# Side-chain swaps in a minibinder for an NTF2 family protein

A phenylalanine sits among the methionines, leucines and valine of a hydrophobic site on the target, a nuclear transport factor 2 (NTF2) family protein from Acaryochloris. A 78-residue minibinder lays its second helix against this ring. All structures and changes in binding described here come from computation, not from experiment.

Target sequence: MTLSSSQITDIVNAYFSSFSAMNAAEWAKLFTPDAQAFDPVGNPPSNPQADSEQFFGMLRQVNESLEAKPESIFIGGNEAAVKWSLHAVSKGQKEASAEGISIFVINEAGLLEKVSAYWDDKAFMAQFQD

Starting binder: EEFNEDDTEEELLEKILRFIRKNIPPELNVWFFILIVANPDVDDEEIRRILKEYGKHNHPDYPEFILIVRAFRRRKRQ

Structure prediction before any mutation:
Amino acid sequence: MTLSSSQITDIVNAYFSSFSAMNAAEWAKLFTPDAQAFDPVGNPPSNPQADSEQFFGMLRQVNESLEAKPESIFIGGNEAAVKWSLHAVSKGQKEASAEGISIFVINEAGLLEKVSAYWDDKAFMAQFQD
Amino acid sequence: EEFNEDDTEEELLEKILRFIRKNIPPELNVWFFILIVANPDVDDEEIRRILKEYGKHNHPDYPEFILIVRAFRRRKRQ
């Protein structure tokens, strides 16, 4: 069964809104139990469902606020290529921004199987050094 | 990772990143780095407590790691 474009768009929007809210439960329910997240691509994958509480626990310790936004969504089959932006304010009152592209692979039940993020995490980290 | 009194700020930072890549889940590397580098109110006890969540609070490299973190933070205050 093929998902509609609006169904895929809703899943992508839920991914970014739950990430921005640092809401582990809402984020984790978007994924299959065996899902893989590559972030950035080149790293070993994580399991975003199983690791969500630990992941967002860290994010909440680090950040006063996060804002991750899908800027452009391009859909093909049950996949989406998404250009996104990220703005973070740390509890230490430092700010940084990033942009990237992520590829979302969604199963026929509307659950994320794989998310692959292409971004320069080193450049993002460098903004916090001074 | 071995602390050296002659390490530059950049050399200390690279040693911090190597410890993180070895011991912290990859998806958290960025955020743990930011925790160390950009949140100066996070003290040694809090760093160790957080490492406990990953089973690394008693890692043989932790004593040297924390010396490197302290040295890095002193140089940033300069």

The ring belongs to target F124, and binder V30, W31 and I34 rest on it. Binder helix 3 meets target Q54, M58 and Q61, while helices 1 and 4 reach target Q129. Each candidate is made from, and compared with, the best design so far, called the incumbent.

## W31I+F33I+K76L

The candidate W31I+F33I+K76L ranks far worse. In the incumbent, W31 nestles among target L59, V62, N63, L66 and F124, F33 covers target M125 and Q129, and K76 forms a salt bridge with target D130. The candidate has no reliable placement. Lost aromatic surface is a plausible cause, though the charge disappears too.

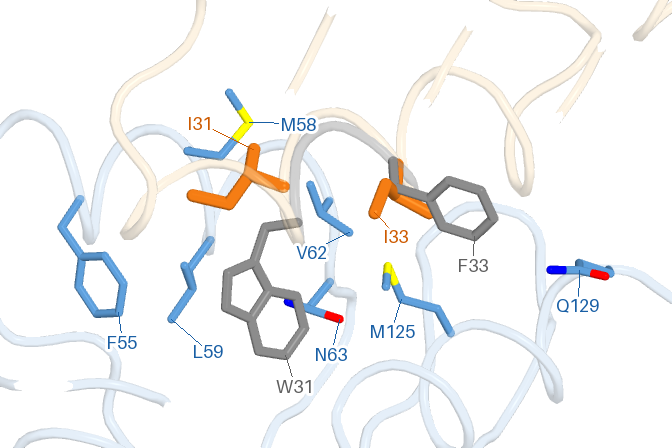
W31I and F33I overlaid on the incumbent's pose near target L59, V62 and M125, with old side chains gray, new ones orange and target residues blue. These views use one predicted model apiece and draw its polar contacts as dashes; the description keeps to bonds found in a majority of the models.

## L13V+R49L

L13V+R49L is predicted to be tolerated, ranking about level, so the starting design stays. The shorter valine still reaches target Q129. Binder R49 only grazes target Q61, and leucine makes no lasting contact, so there seems little to lose.

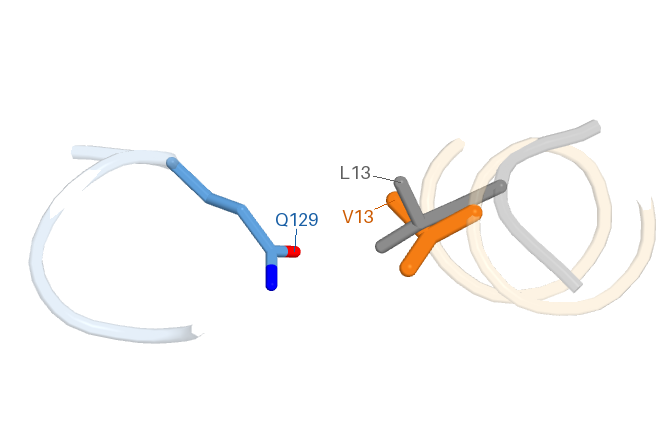
L13V beside target Q129.

## I34V+K76R

I34V+K76R is predicted to improve binding and becomes the incumbent. Valine, one carbon smaller, keeps target V62 and F128 but releases F124. Arginine gives up the D130 salt bridge and hydrogen-bonds to the target backbone at F128 as well as Q129, despite the nearby positive charge of target K94. Binder W31 also gains target F55, and the backbone of A38 bonds to target S90. Helix 2 may seat more snugly, but either swap could be responsible.

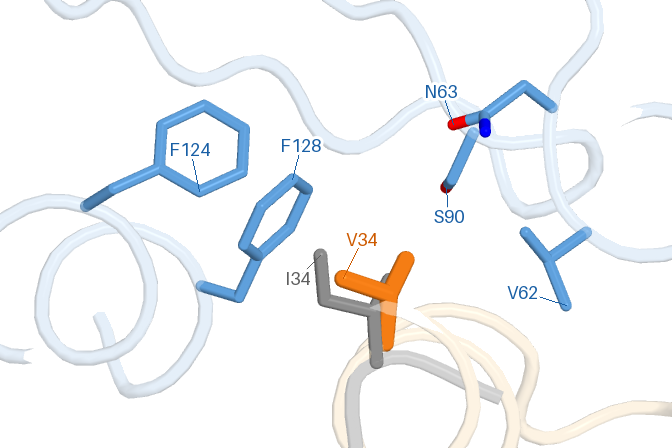
I34V among target V62, F124 and F128.

## V30I+Y54Q

V30I+Y54Q underperforms in silico. Isoleucine adds target W119 to valine's contacts with D121, F124 and M125. The new glutamine hydrogen-bonds to target Q54 but loses tyrosine's packing against target M58 and its bonds to the M58 backbone and Q61. Binder W31 also loses target F55 and A88. These losses may outweigh the gains.

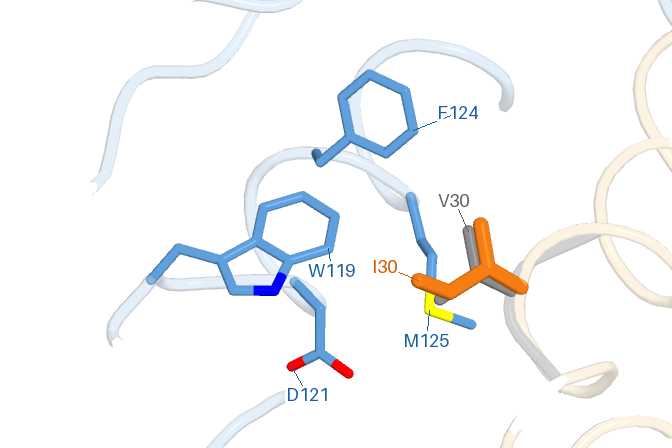
V30I against target W119, D121, F124 and M125.

## P26A+V30L+N39W

P26A+V30L+N39W is predicted to be severely damaging, and no convincing complex emerges. In the incumbent, P26 touches target P44, V30 lies on target F124, and N39 hydrogen-bonds to the target backbone at V62, K91 and G92. Bulky tryptophan is unlikely to reproduce that small amide's bonds, although its effect cannot be separated from the others.

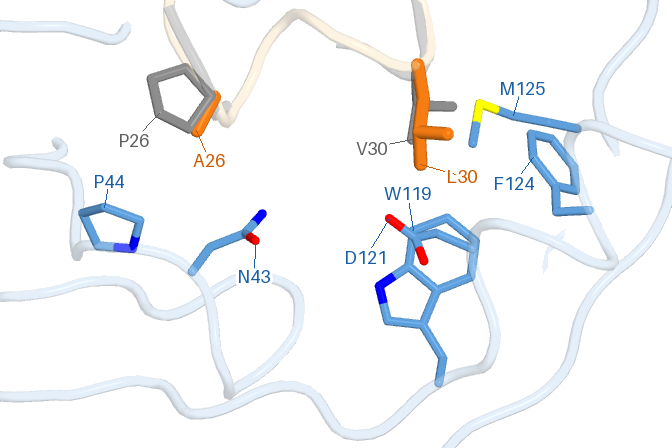
V30L and P26A on the incumbent's pose, near target P44, D121 and F124.

## P25K+L35I

With P25K+L35I, the design is predicted to bind much worse. Lysine gains a salt bridge with target D51 and a hydrogen bond to target Q54, which proline only brushes. Isoleucine keeps target V62 and adds Q61. However, binder N39 trades its bonds to the target backbone at V62 and K91 for one at Q61, and L13 leaves target Q129. The contacts do not readily explain so large a drop.

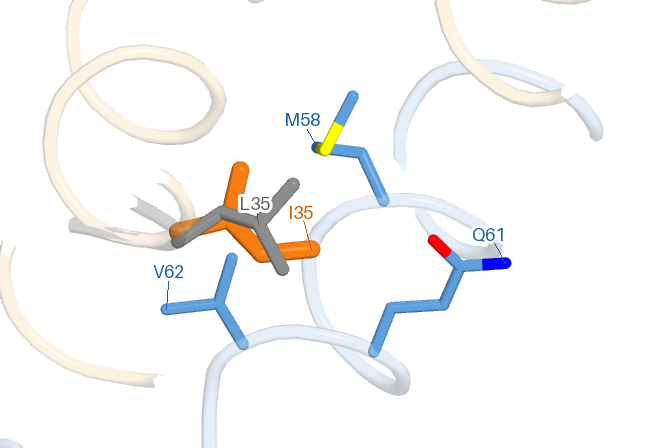
L35I beside target M58, Q61 and V62.

## Y54W+R76L

Y54W+R76L is predicted to impair binding. Tryptophan still lies against target Q54 and M58 but lacks tyrosine's hydrogen bonds to M58 and Q61. Leucine merely skims target Q129, and its side chain cannot bond to backbone as arginine's does. Both swaps remove polar contacts, a likely reason for the decline.

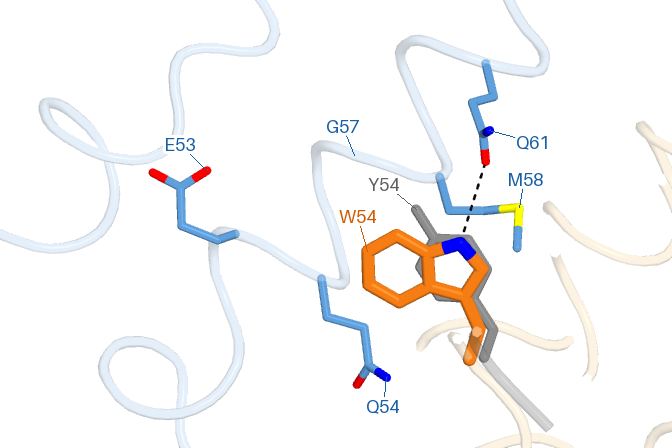
Y54W near target Q54, M58 and Q61.

## F33K+E53Y

F33K+E53Y ranks far worse, leaving the binding arrangement uncertain. Binder E53 has only glancing contact with target Q54 and Q61, whereas F33 rests on target M125 and Q129. Putting a charge in place of a ring beside methionine seems the likelier problem.

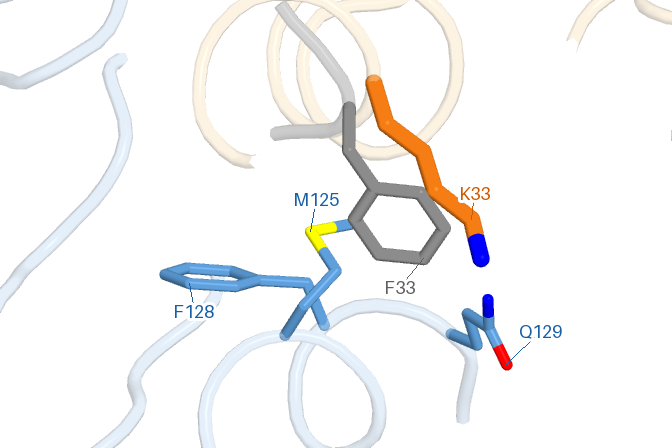
F33K near target M125, F128 and Q129.

## L28T+F33L

L28T+F33L underperforms badly in silico and cannot be placed with confidence. Threonine is shorter and more polar than L28, which fits against target Q54, F55 and M58. Leucine keeps position 33 hydrophobic but offers target M125 no flat face. Either loss could matter.

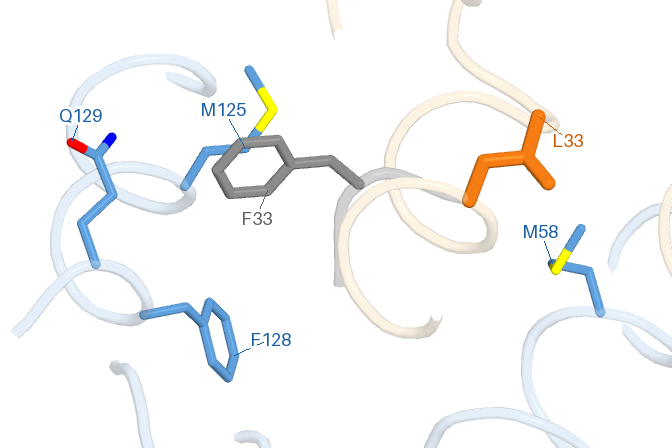
F33L on the incumbent's pose, near target M125, F128 and Q129.

## L13A+L28R

L13A+L28R is predicted to impair binding greatly, and no dependable pose results. Alanine may be too short to reach target Q129 as leucine does. Arginine would bring a charge against the nonpolar target F55 and M58, probably at the cost of shedding its water.

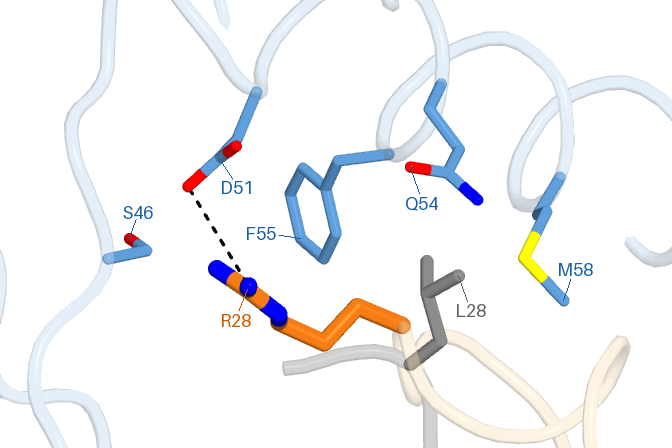
L28R near target D51, F55 and M58.

## P26D+E27F+E46N

P26D+E27F+E46N outperforms the incumbent in silico and replaces it. Binder E27 holds a negative charge close to target D51. Phenylalanine removes that charge and spreads over target S46, D51, Q54 and F55. Aspartate retains proline's contact with target P44, and binder position 46 has no regular partner before or after. Relief of repulsion with added packing is an attractive explanation, but E27F is not tested alone.

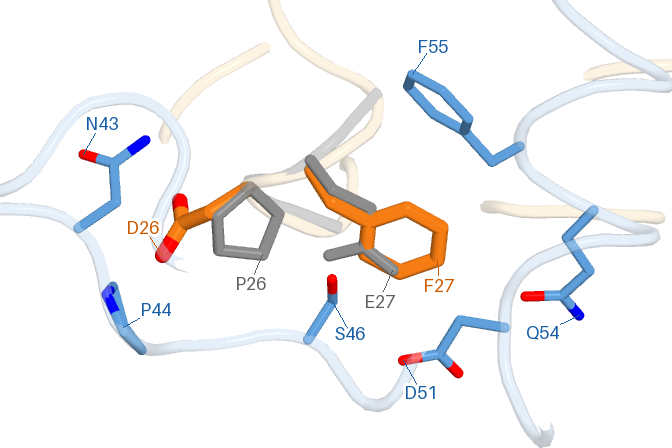
E27F and P26D beside target P44, S46, D51 and F55.

## L13P+L35Q+V37A

L13P+L35Q+V37A is predicted to be highly damaging, with no trustworthy model of the complex. Proline may disrupt helix 1 where L13 meets target Q129. Glutamine makes the partner of target V62 polar, and alanine trims the side chain that leans on target F128 and Q129. Any of these could contribute.

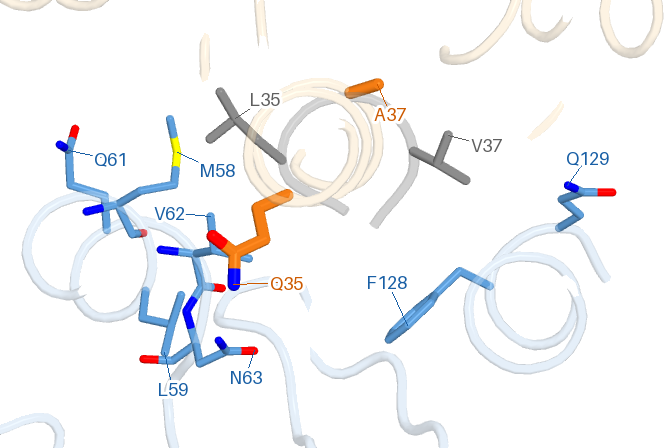
L35Q and V37A on the incumbent's pose, near target V62, F128 and Q129.

## F33Y+A38G

F33Y+A38G is predicted to be advantageous, and both swaps are carried forward. Tyrosine keeps a ring on target M125 while adding hydrogen bonds to the M125 backbone and Q129. Glycine preserves the backbone bond to target S90 but gives up alanine's contacts with target K94 and F128. Binder P40 now meets K94, and R76 loses its bond to F128. The new hydroxyl may account for the gain, though glycine could share in it.

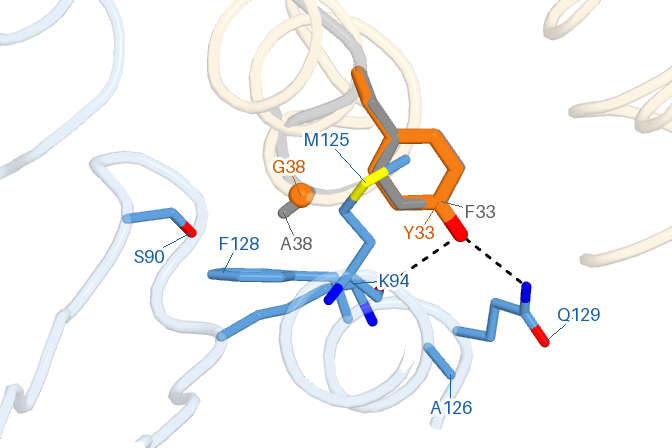
F33Y and A38G with target S90, K94, M125 and Q129.

## V30T+F72Y

The pair V30T+F72Y ranks worse. Threonine resembles valine in shape, yet it leaves target F124 and M125 for target P40 and W119, keeping D121 and hydrogen-bonding to N43. Binder Y72 gains only a faint contact with target M125. The polar bond may be poor compensation for the lost hydrophobic packing.

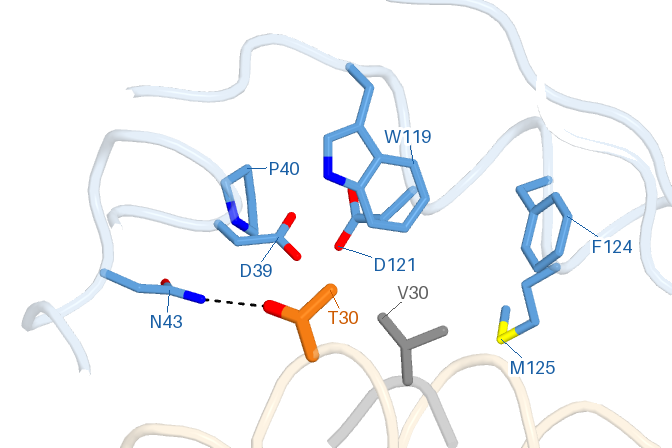
V30T among target P40, N43, W119 and F124.

## N23H+H57D

N23H+H57D leaves predicted binding essentially unchanged, and the incumbent stays. Neither position engages the target consistently, before or after, which fits a neutral result.

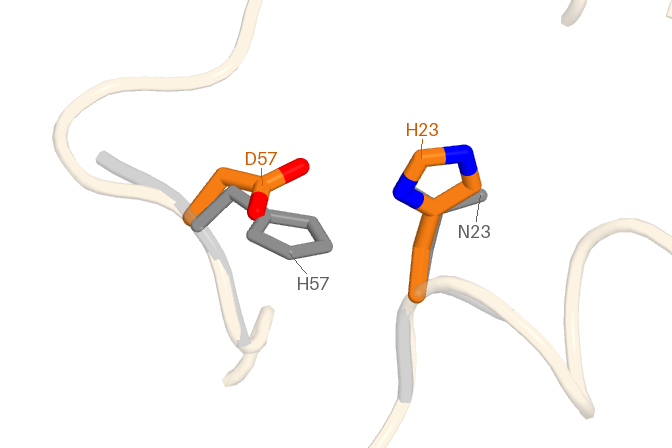
N23H and H57D, with no target residue near enough to draw.

## I24L+V30T

I24L+V30T is predicted to bind far worse. Binder position 24 makes no sustained contact in either form, while threonine again abandons target F124 and M125 and bonds to N43. This time the binder shifts: W31 leaves target V62, N63 and A88 for F19 and W119, and hydrogen-bonds to target D39. Since V30T with F72Y produces no such shift, I24L may contribute by altering the loop before helix 2.

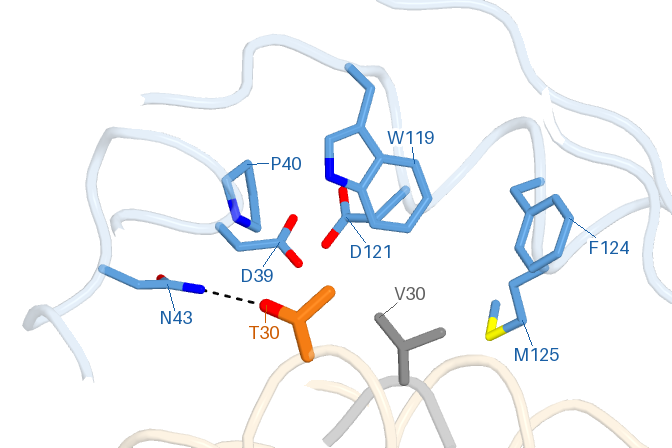
V30T with target D39, N43, W119 and M125.

## What this target wants from a binder

The best design carries I34V+K76R, P26D+E27F+E46N and F33Y+A38G. It ranks far better than the start, and its interface is modelled with confidence.

Final binder: EEFNEDDTEEELLEKILRFIRKNIPDFLNVWFYVLIVGNPDVDDENIRRILKEYGKHNHPDYPEFILIVRAFRRRRRQ

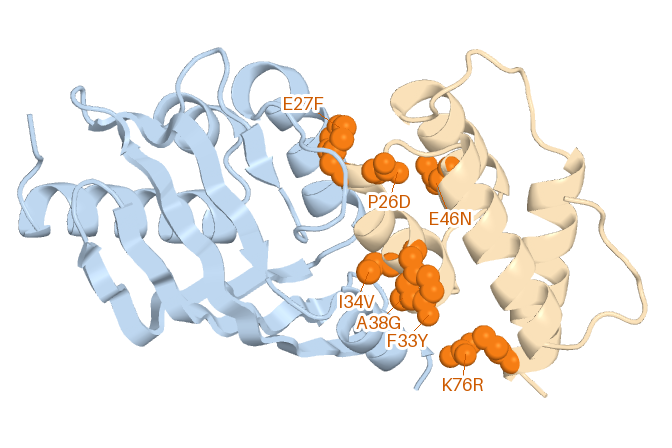
The final complex, with the target pale blue, the binder pale orange and side chains that differ from the start as orange spheres.

The predictions favor a hydrophobic face on helix 2, although swaps made in groups leave each preference an inference. At its center, W31 reaches target F55, L59, V62, L66 and F124. Around it, leucines suit binder positions 28 and 35, and compact valines suit 30, 34 and 37. Aromatic rings fit at 27, beside target D51 and F55, and at 33, over target M125.

At the edges, the favored side chains form hydrogen bonds: Y33 and Y54 combine them with ring packing, while N39 and R76 reach the target backbone. Designs tend to rank worse when they lose the rings at 31 or 33, place polar or charged groups at 28, 30 or 35, enlarge V30, or strip away those edge bonds. A negative charge at 27, next to target D51, also appears best avoided.